The target is a histidine kinase/HSP90-like ATPase domain-containing protein from Actinomycetota.

Target sequence: MTGADQQDTITLRLPPSRAFADLSRVGLAALLRIHRIDPGDIGDLATSVHEIAREMTGGGSEVVVEFRITDTEIVVDLTGDGRTIRISSPRA

Starting antibody Fv, with VH and VL each numbered sequentially: VH: QVQLVQSGAEVKKPGASVKVSCKAFGYISEVNQSHWVRQAPGQGLEWVGWINPKNGETNYAQKFQGRVTMTRDTSISTAYMELSRLRSDDTAVYYCARQVYHGSGFDIWGQGTMVTVSS VL: DIQMTQSPSSVSASVGDRVTIACRASESVFNLLNWYQQRPGKAPQLLIYAASKLQSGVPSRFSGSGSGTDFTLTINSLQPEDFATYYCQQTAMDPYTFGGGTKLEIK

Modelled complex:
Amino acid sequence: MTGADQQDTITLRLPPSRAFADLSRVGLAALLRIHRIDPGDIGDLATSVHEIAREMTGGGSEVVVEFRITDTEIVVDLTGDGRTIRISSPRA
Amino acid sequence: QVQLVQSGAEVKKPGASVKVSCKAFGYISEVNQSHWVRQAPGQGLEWVGWINPKNGETNYAQKFQGRVTMTRDTSISTAYMELSRLRSDDTAVYYCARQVYHGSGFDIWGQGTMVTVSS
Amino acid sequence: DIQMTQSPSSVSASVGDRVTIACRASESVFNLLNWYQQRPGKAPQLLIYAASKLQSGVPSRFSGSGSGTDFTLTINSLQPEDFATYYCQQTAMDPYTFGGGTKLEIK
Repeated sequence: MTGADQQDTITLRLPPSRAFADLSRVGLAALLRIHRIDPGDIGDLATSVHEIAREMTGGGSEVVVEFRITDTEIVVDLTGDGRTIRISSPRA
Repeated sequence: QVQLVQSGAEVKKPGASVKVSCKAFGYISEVNQSHWVRQAPGQGLEWVGWINPKNGETNYAQKFQGRVTMTRDTSISTAYMELSRLRSDDTAVYYCARQVYHGSGFDIWGQGTMVTVSS
Repeated sequence: DIQMTQSPSSVSASVGDRVTIACRASESVFNLLNWYQQRPGKAPQLLIYAASKLQSGVPSRFSGSGSGTDFTLTINSLQPEDFATYYCQQTAMDPYTFGGGTKLEIK
């Protein structure tokens, strides 16, 4: 790991309103594009990220979405109301 | 096409250990998590744990902690589950399964390995 | 641990019927809920993942709905090959847990 490993991590902080849930999906799409990853290569990961964010932003607390793209996998951690849900896909 | 092929049926005495293998064909096993699920005769499905084939990390259901060990050999695309100190209520069919991505369903299952524990 | 409760435990139905099977989680599993079909002596087969997504090769008469804690598998126009046991499964948190199963029998 170089000092740039932490710089590969992108974090969104979403207010507790469903109006902001789609930013998690949009952010993921942008990161896939930056890394030249075909959305079709990661299955329905983006759908699950959106649905989790939509439910969590309907709760009472800020939702933190952390994106990590490594050489071998795509990882999204969503934290809301004291729960963290990880969704990840290999990128081979 | 993608397949998981498991080792054959085993008959064991109480107190022994069993090691079941699960060989993957048609994909790189290092990419997808391997899960183990068991089913006692006439009963439902019970999750045993997973192994991440890339780094060897494991997580086991509390019920099996201390008795189960999952390993892998990436050179032959094979995952293993070893269960020790067997007792009669460990009699079950043991399945390995592939998870499409973390948080998703198990899209490919092995054929199952019957483990019978009897005196 | 997240407890998964399936109902009914068994159901009798005829070919052509519509059947609905329910699954309830003890806390939210979001859309991280899967459905499996298991025929006697066979491994389970994935039908539905992410609550509502149809696995490749599964007939369109199968559908899933729900999110959070309450989920439903629906089989429209039952066929002879659909008589089996059905399990829901959550994959939101370790340990992954299954419902107790629903046996679908011919009437």

All structures and binding effects here, however plausible, are computed predictions rather than measurements.

## Mutant 1: VH 101

The VH tyrosine 101 to tryptophan mutant is predicted to engage the target more strongly than the starting design does. In CDR-H3, the tyrosine rests against target Leu45, Ile87 and Ser89. Tryptophan keeps these contacts and also reaches target Asp44 and Ser48, so its larger ring probably spans the space between helix and strand more fully. This mutant becomes the reference, the best design so far, on which further mutations are made and judged.

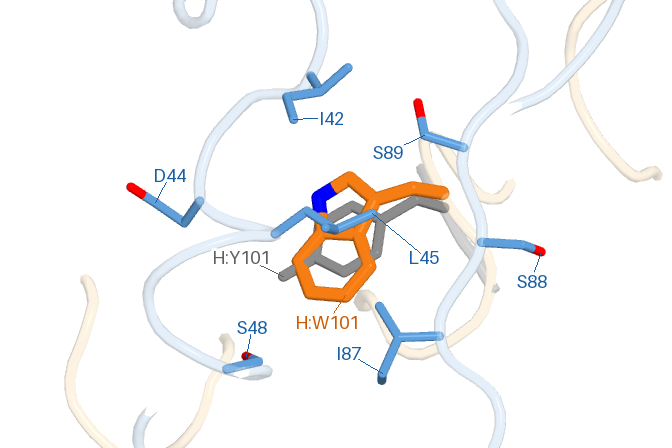
VH tyrosine 101 to tryptophan, with the old side chain gray, the new one orange, and target residues including Asp44, Leu45, Ser48 and Ile87 blue. Dashes in these pictures mark polar contacts in a single prediction; the description keeps to bonds found in a majority of the models.

## Mutant 2: VH 102

According to the prediction, VH histidine 102 to tryptophan makes the binder far worse at holding the target. The CDR-H3 histidine lies against target Ser88, and their backbones share a hydrogen bond. The mutant cannot be placed reliably on the target. A bulkier ring may keep the backbones from approaching closely enough to pair. The reference keeps VH His102.

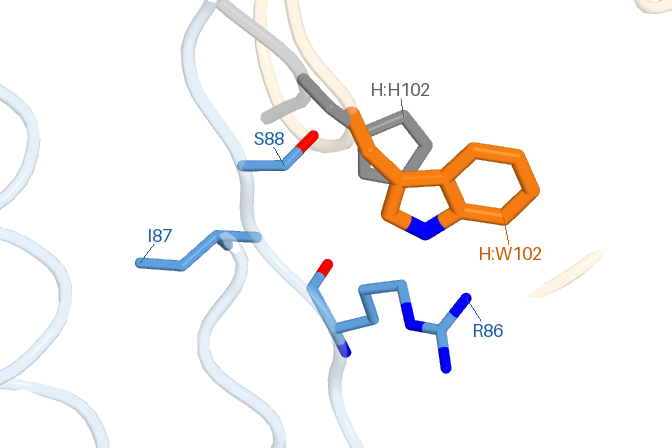
VH histidine 102 to tryptophan, beside target Arg86, Ile87 and Ser88.

## Mutant 3: VH 101

Where VH tryptophan 101 is changed to glutamine, predicted affinity slips. Glutamine hydrogen-bonds to the backbone of target Ser88 and still meets Ser89, but gives up Asp44, Leu45, Ser48 and Ile87. VL Asn31 also loses its hydrogen bond to target Ser48. The new polar contact apparently cannot replace a broad aromatic face, and tryptophan stays.

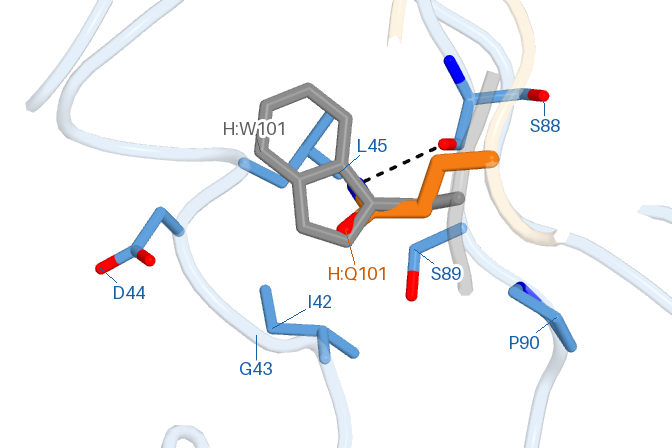
VH tryptophan 101 to glutamine, near target Asp44, Leu45, Ser88 and Ser89.

## Mutant 4: VH 101, VL 31 and 93

The mutant combining VH tryptophan 101 to leucine, VL asparagine 31 to leucine and VL methionine 93 to aspartate is predicted to engage the target less strongly than the reference. Of the tryptophan's partners, VH Leu101 retains only target Ser89. In CDR-L1, Leu31 touches target Glu51 but cannot make the asparagine's hydrogen bond to Ser48. In CDR-L3, Asp93 forms a salt bridge with target Arg83, which methionine only grazes. The losses seem to outweigh this gain, and the set is dropped.

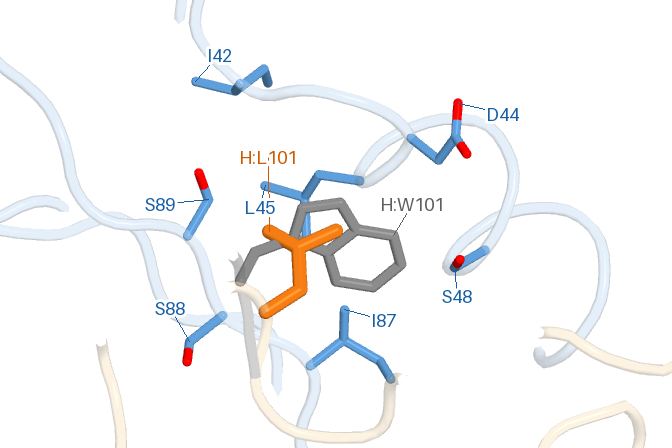
VH tryptophan 101 to leucine, near target Leu45, Ser48, Ile87 and Ser89.

## Mutant 5: VH 101 and 102, VL 31

Together, VH tryptophan 101 to tyrosine, VH histidine 102 to isoleucine and VL asparagine 31 to serine make the modelled binder much worse at holding the target. In the reference, these residues cover target Ser48 and Glu51 on the helix and Ile87 to Ser89 on the strand. No dependable complex emerges for the mutant. Tyrosine is already the weaker choice at VH 101, but each mutation's share is unknown. The reference stands.

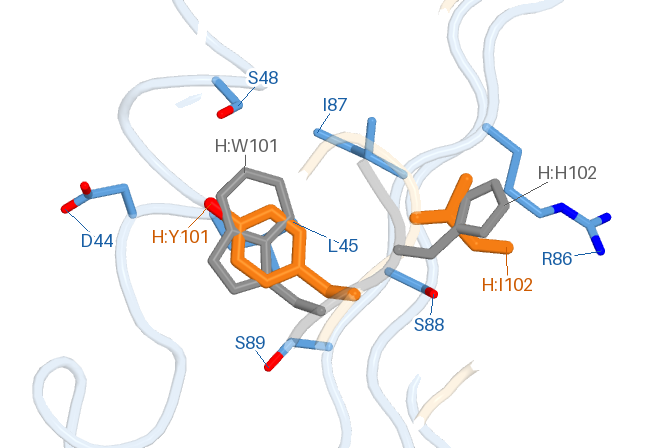
VH tryptophan 101 to tyrosine and histidine 102 to isoleucine, with target Leu45, Ser48 and Arg86 to Ser89.

## Mutant 6: VH 32

With VH asparagine 32 changed to methionine, computed affinity is roughly preserved. The CDR-H1 asparagine just brushes target Pro90, whereas methionine settles against Ser88. VH His102 gains contact with target Ile87 as VL Leu32 loses it, and VH Val31 leaves target Pro90. This looks like an even trade, and the mutation is not kept.

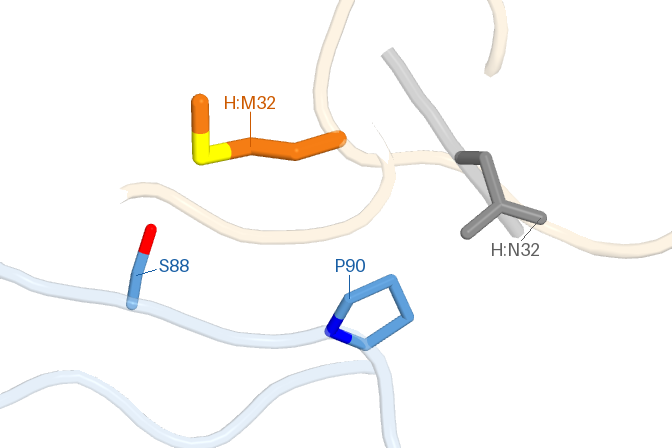
VH asparagine 32 to methionine, beside target Ser88 and Pro90.

## Mutant 7: VL 92

The VL alanine 92 to tryptophan mutant is expected to engage the target far less strongly than the reference. This CDR-L3 alanine makes only glancing contact with target Ile85, and with tryptophan the binding geometry becomes uncertain. A light contact need not mean spare room: the large ring probably crowds the target strand. Alanine stays.

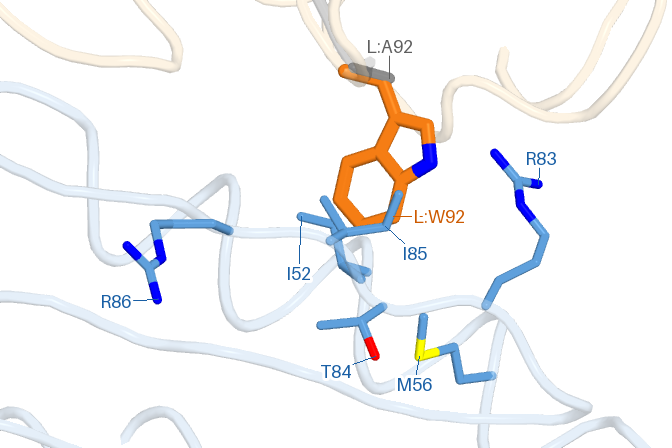
VL alanine 92 to tryptophan, overlaid on the reference pose near target Ile52, Met56, Arg83 and Ile85.

## Mutant 8: VL 27, 30 and 49

In the prediction, VL glutamate 27 to serine, phenylalanine 30 to glycine and tyrosine 49 to threonine leave the binder far worse at holding the target. In the reference CDR-L1, Glu27 forms a salt bridge with target Arg83, and Phe30 nestles among target Ile52, Glu55, Met56, Arg83 and Ile85. VL framework Tyr49 hydrogen-bonds to target Asp44. The mutant has no well-defined placement, plausibly because a charge, a hydrophobic anchor and a long-reaching hydroxyl go at once. None of the mutations is retained.

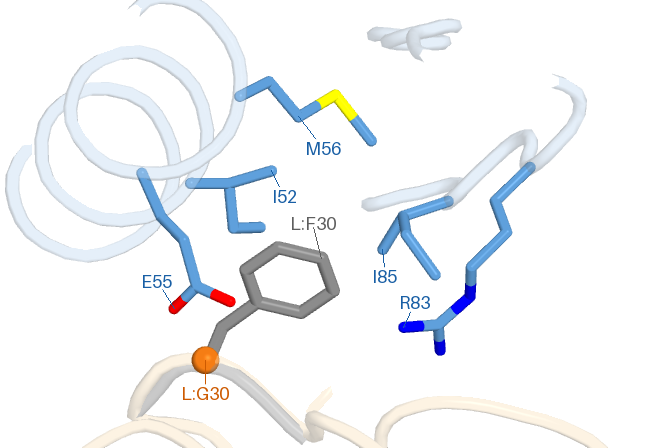
VL phenylalanine 30 to glycine, overlaid on the reference pose with target Ile52, Glu55, Met56, Arg83 and Ile85.

## Mutant 9: VH 54, VL 32

Where VH lysine 54 to glycine is paired with VL leucine 32 to isoleucine, modelled affinity falls. Glycine removes the CDR-H2 contact with target Thr72, and the CDR-L1 isoleucine leans on target Ile52 instead of Ile87. VH Trp101 also trades target Leu45 and Ile87 for Ser88 and Pro90. Losing those hydrophobic partners may be costly, though either mutation could be responsible. The reference is unchanged.

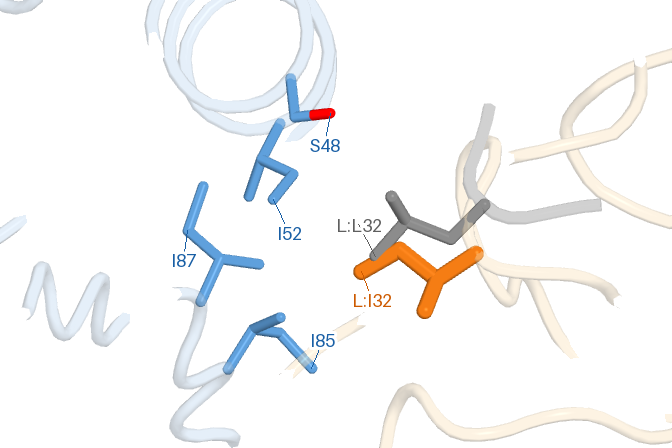
VL leucine 32 to isoleucine, among target Ser48, Ile52, Ile85 and Ile87.

## Mutant 10: VH 101, VL 31

The mutant with VH tryptophan 101 to leucine and VL asparagine 31 to leucine is computed to engage the target far less strongly than the reference. It removes the ring that spans helix and strand, along with the amide that bonds to target Ser48, and yields no trustworthy structure. Mutant 4 differs only in having VL Asp93 and loses less, which suggests that an acid facing target Arg83 helps. Both leucines are discarded.

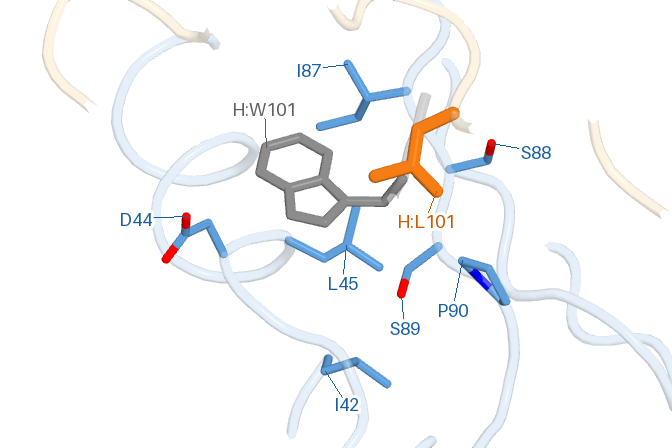
VH tryptophan 101 to leucine, with target Asp44, Leu45 and Ile87 to Pro90.

## Mutant 11: VH 32, 99 and 102

VH asparagine 32 to histidine, glutamine 99 to glutamate and histidine 102 to isoleucine are predicted to make the binder much worse at holding the target. In the reference, VH Asn32 only skims target Pro90, and Gln99 in CDR-H3 has no lasting contact. VH His102 pairs with the target strand at Ser88, making its replacement the likeliest cause. The mutant's placement is too uncertain to confirm this, and the reference stands.

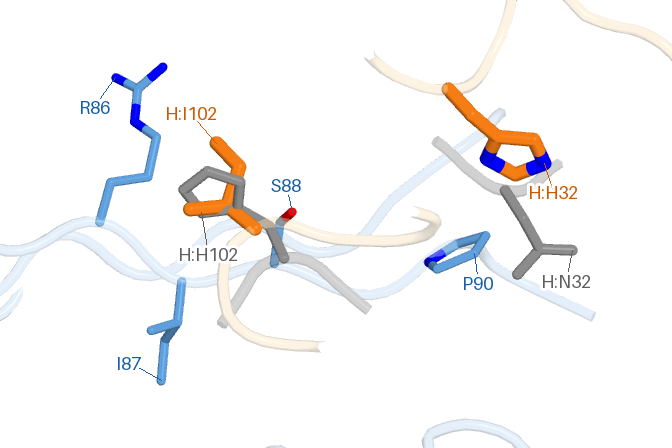
VH histidine 102 to isoleucine and asparagine 32 to histidine, near target Arg86, Ile87, Ser88 and Pro90.

## Mutant 12: VH 32, VL 32

With VH asparagine 32 to isoleucine and VL leucine 32 to tyrosine, expected affinity drops steeply. VH Asn32 is peripheral, while VL Leu32 sits against target Ile87. Tyrosine may be too long and polar for that hydrophobic spot, but no reliable complex is available, and the VH isoleucine could also contribute. Neither mutation is kept.

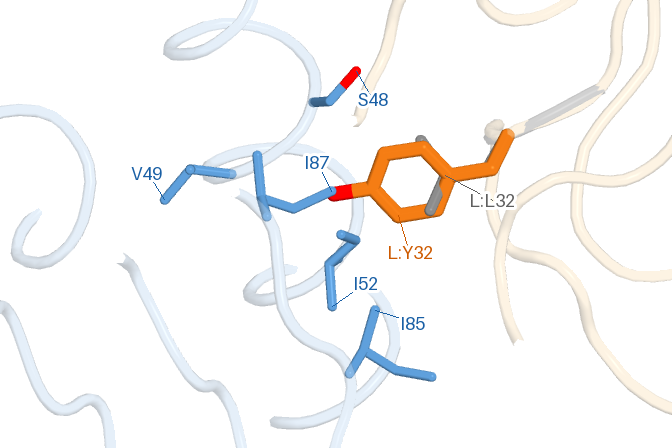
VL leucine 32 to tyrosine, overlaid on the reference pose beside target Ser48, Val49, Ile52, Ile85 and Ile87.

## Mutant 13: VL 28 and 49

The mutant carrying VL serine 28 to valine and tyrosine 49 to phenylalanine is predicted to engage the target less strongly than the reference. Each mutation removes a hydroxyl. Val28 in CDR-L1 keeps the backbone hydrogen bond to target Arg83 but loses the bond to Glu55. VL Phe49 still touches target Asp44 without bonding to it. The salt bridge from VL Glu27 to target Arg83 also goes, as does the contact of VH Lys54 with target Thr72. The target's acids appear to prefer hydrogen-bond donors, and both hydroxyls stay.

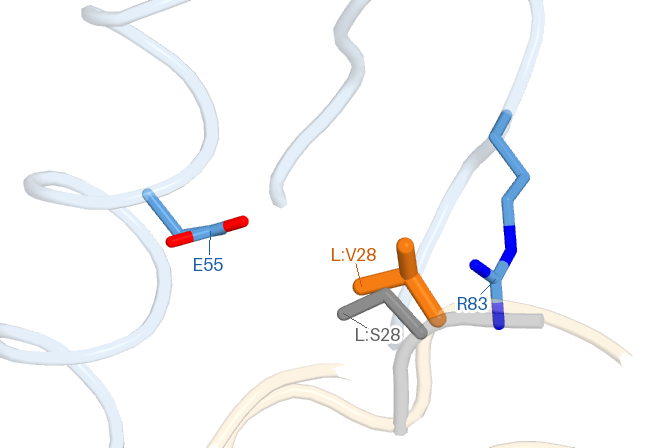
VL serine 28 to valine, beside target Glu55 and Arg83.

## Mutant 14: VH 102, VL 30

According to the prediction, VH histidine 102 to tyrosine with VL phenylalanine 30 to leucine makes the binder far worse at holding the target. These mutations alter both the pairing with target Ser88 and the cover over target Ile52, Met56 and Ile85, and no clear binding mode results. Tyrosine may fit poorly along the strand, and leucine may underfill the patch, but the effects cannot be separated. The pair is dropped.

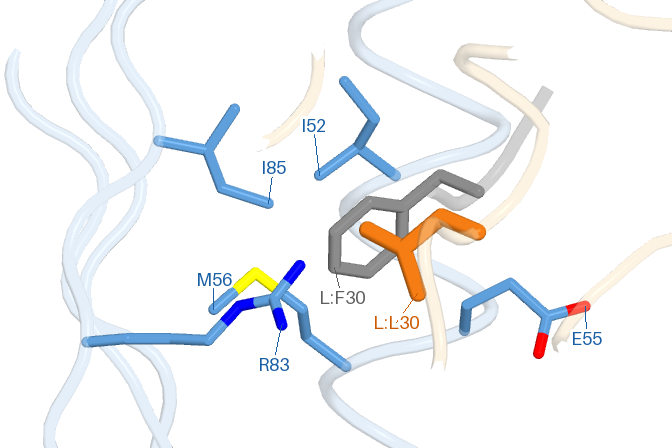
VL phenylalanine 30 to leucine, among target Ile52, Glu55, Met56, Arg83 and Ile85.

## Mutant 15: VH 52, VL 93

Where VH asparagine 52 to lysine joins VL methionine 93 to glutamate, predicted affinity climbs sharply. VL Glu93 turns a marginal contact with target Arg83 into a salt bridge and also lies against Ile85. In CDR-H2, Lys52 just reaches target Glu73, where asparagine has no stable contact. Both new charges complement the target. The contacts, along with the comparison of mutants 4 and 10, suggest that the acid helps, although neither mutation is tested alone. This mutant becomes the reference.

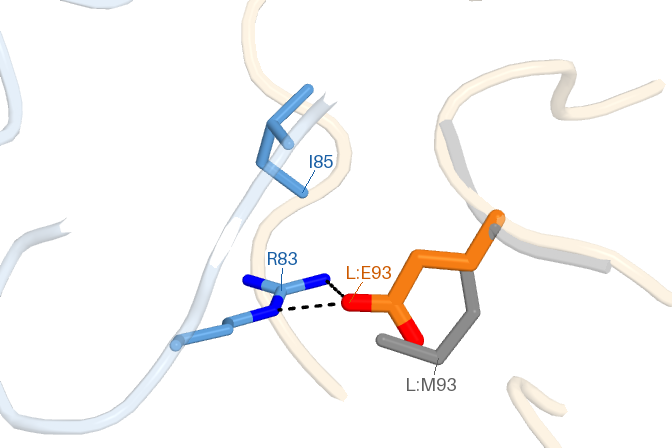
VL methionine 93 to glutamate, beside target Arg83 and Ile85.

## Mutant 16: VH 101

The VH tryptophan 101 to tyrosine mutant is modelled as engaging the target less strongly than the new reference. Tyrosine keeps target Asp44, Leu45 and Ser89 and adds Gly43, but both it and VL Leu32 lose target Ile87. A new hydrogen bond from VH His102 to the backbone of target Arg86 apparently does not compensate. The order matches mutant 1, and tryptophan stays.

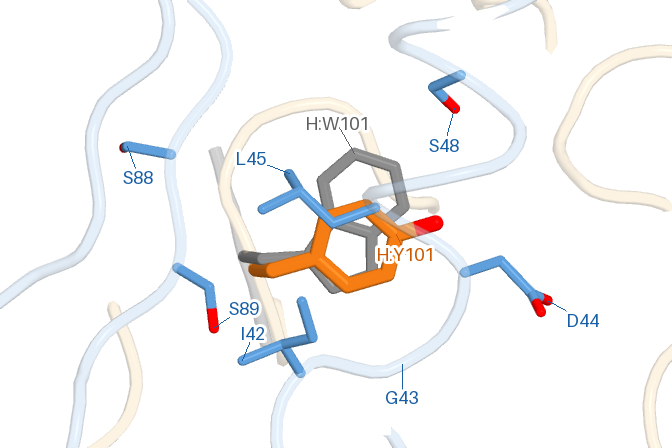
VH tryptophan 101 to tyrosine, near target Gly43, Asp44, Leu45 and Ser89.

## Mutant 17: VH 54

In the prediction, VH lysine 54 to tyrosine leaves the binder about as good at holding the target as before. Tyrosine maintains the contact with target Thr72, adds Pro90 and hydrogen-bonds to Glu73. However, VH Glu57 now lies close to target Glu73. Repulsion between these acids, with a nearby positive charge removed, may cancel the gain. The reference keeps lysine.

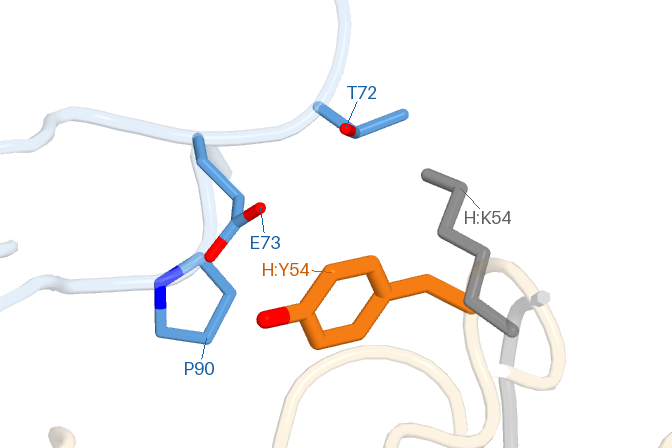
VH lysine 54 to tyrosine, with target Thr72, Glu73 and Pro90.

## Mutant 18: VH 33 and 100, VL 31

With VH glutamine 33 to tyrosine, VH valine 100 to lysine and VL asparagine 31 to lysine, computed affinity climbs. In CDR-H1, where glutamine has no persistent contact, Tyr33 hydrogen-bonds to target Glu73 and Ser88 and lies along Ser88 to Pro90. Lys100 in CDR-H3, like valine, only grazes target Pro90. VL Lys31 loses the bond to target Ser48 but stays against the oppositely charged Glu51.

Elsewhere, VH Lys52 and Glu57 both draw near target Glu73, and some packing is lost, including that of VL Leu32 with target Ile87. The tyrosine makes the most visible additions, but the gain belongs to the whole set, which is carried forward.

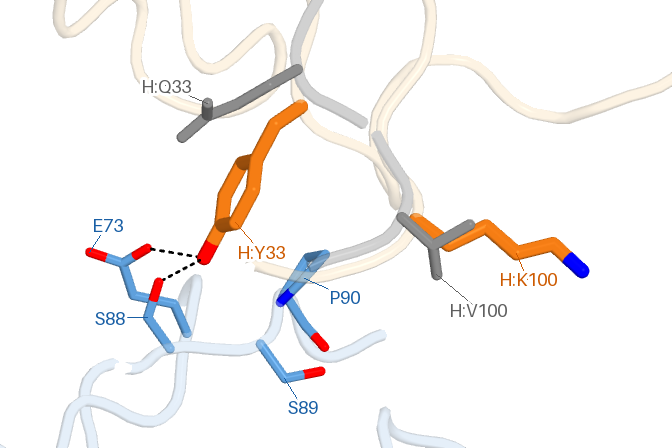
VH glutamine 33 to tyrosine and valine 100 to lysine, near target Glu73, Ser88, Ser89 and Pro90.

## Final design

Mutant 18 is the best overall and is predicted, with a confidently modelled interface, to bind far better than the start. It carries VH Tyr33, Lys52, Lys100 and Trp101, and VL Lys31 and Glu93.

Final sequence: VH: QVQLVQSGAEVKKPGASVKVSCKAFGYISEVNYSHWVRQAPGQGLEWVGWIKPKNGETNYAQKFQGRVTMTRDTSISTAYMELSRLRSDDTAVYYCARQKWHGSGFDIWGQGTMVTVSS VL: DIQMTQSPSSVSASVGDRVTIACRASESVFKLLNWYQQRPGKAPQLLIYAASKLQSGVPSRFSGSGSGTDFTLTINSLQPEDFATYYCQQTAEDPYTFGGGTKLEIK

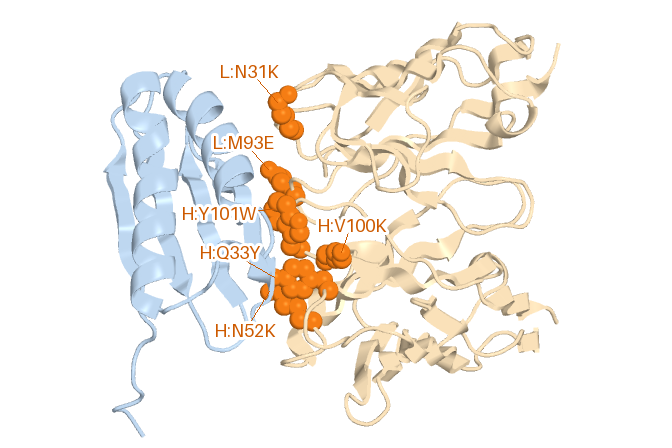
The whole final complex, with the target pale blue, the binder pale orange and the side chains that differ from the start as orange spheres.

## What the target wants

The predictions favor aromatic side chains bridging the target's helix and strand. At VH 101, tryptophan covers target Leu45 and Ile87 and outperforms tyrosine and glutamine. VL Phe30 covers target Ile52, Met56 and Ile85, though its replacements are tested only in combination. Along the strand, histidine is favored at VH 102, where its backbone pairs with target Ser88.

Around this core, the predictions favor complementary charges and hydrogen-bond donors. Target Arg83 takes glutamates at VL 27 and 93, while target Glu73 takes a salt bridge from VH Lys52 and a hydrogen bond from VH Tyr33. Hydroxyls at VL 28 and 49 appear to suit target Glu55 and Asp44, although the latter contact is not evident in the final complex.

They disfavor shrinking the aromatic anchors, replacing VH His102, removing both VL hydroxyls, and adding bulk at VL 92 or possibly VL 32. Extra contacts at VH 32 or 54 bring no predicted gain, and VH Glu57 beside target Glu73 remains a possible source of repulsion.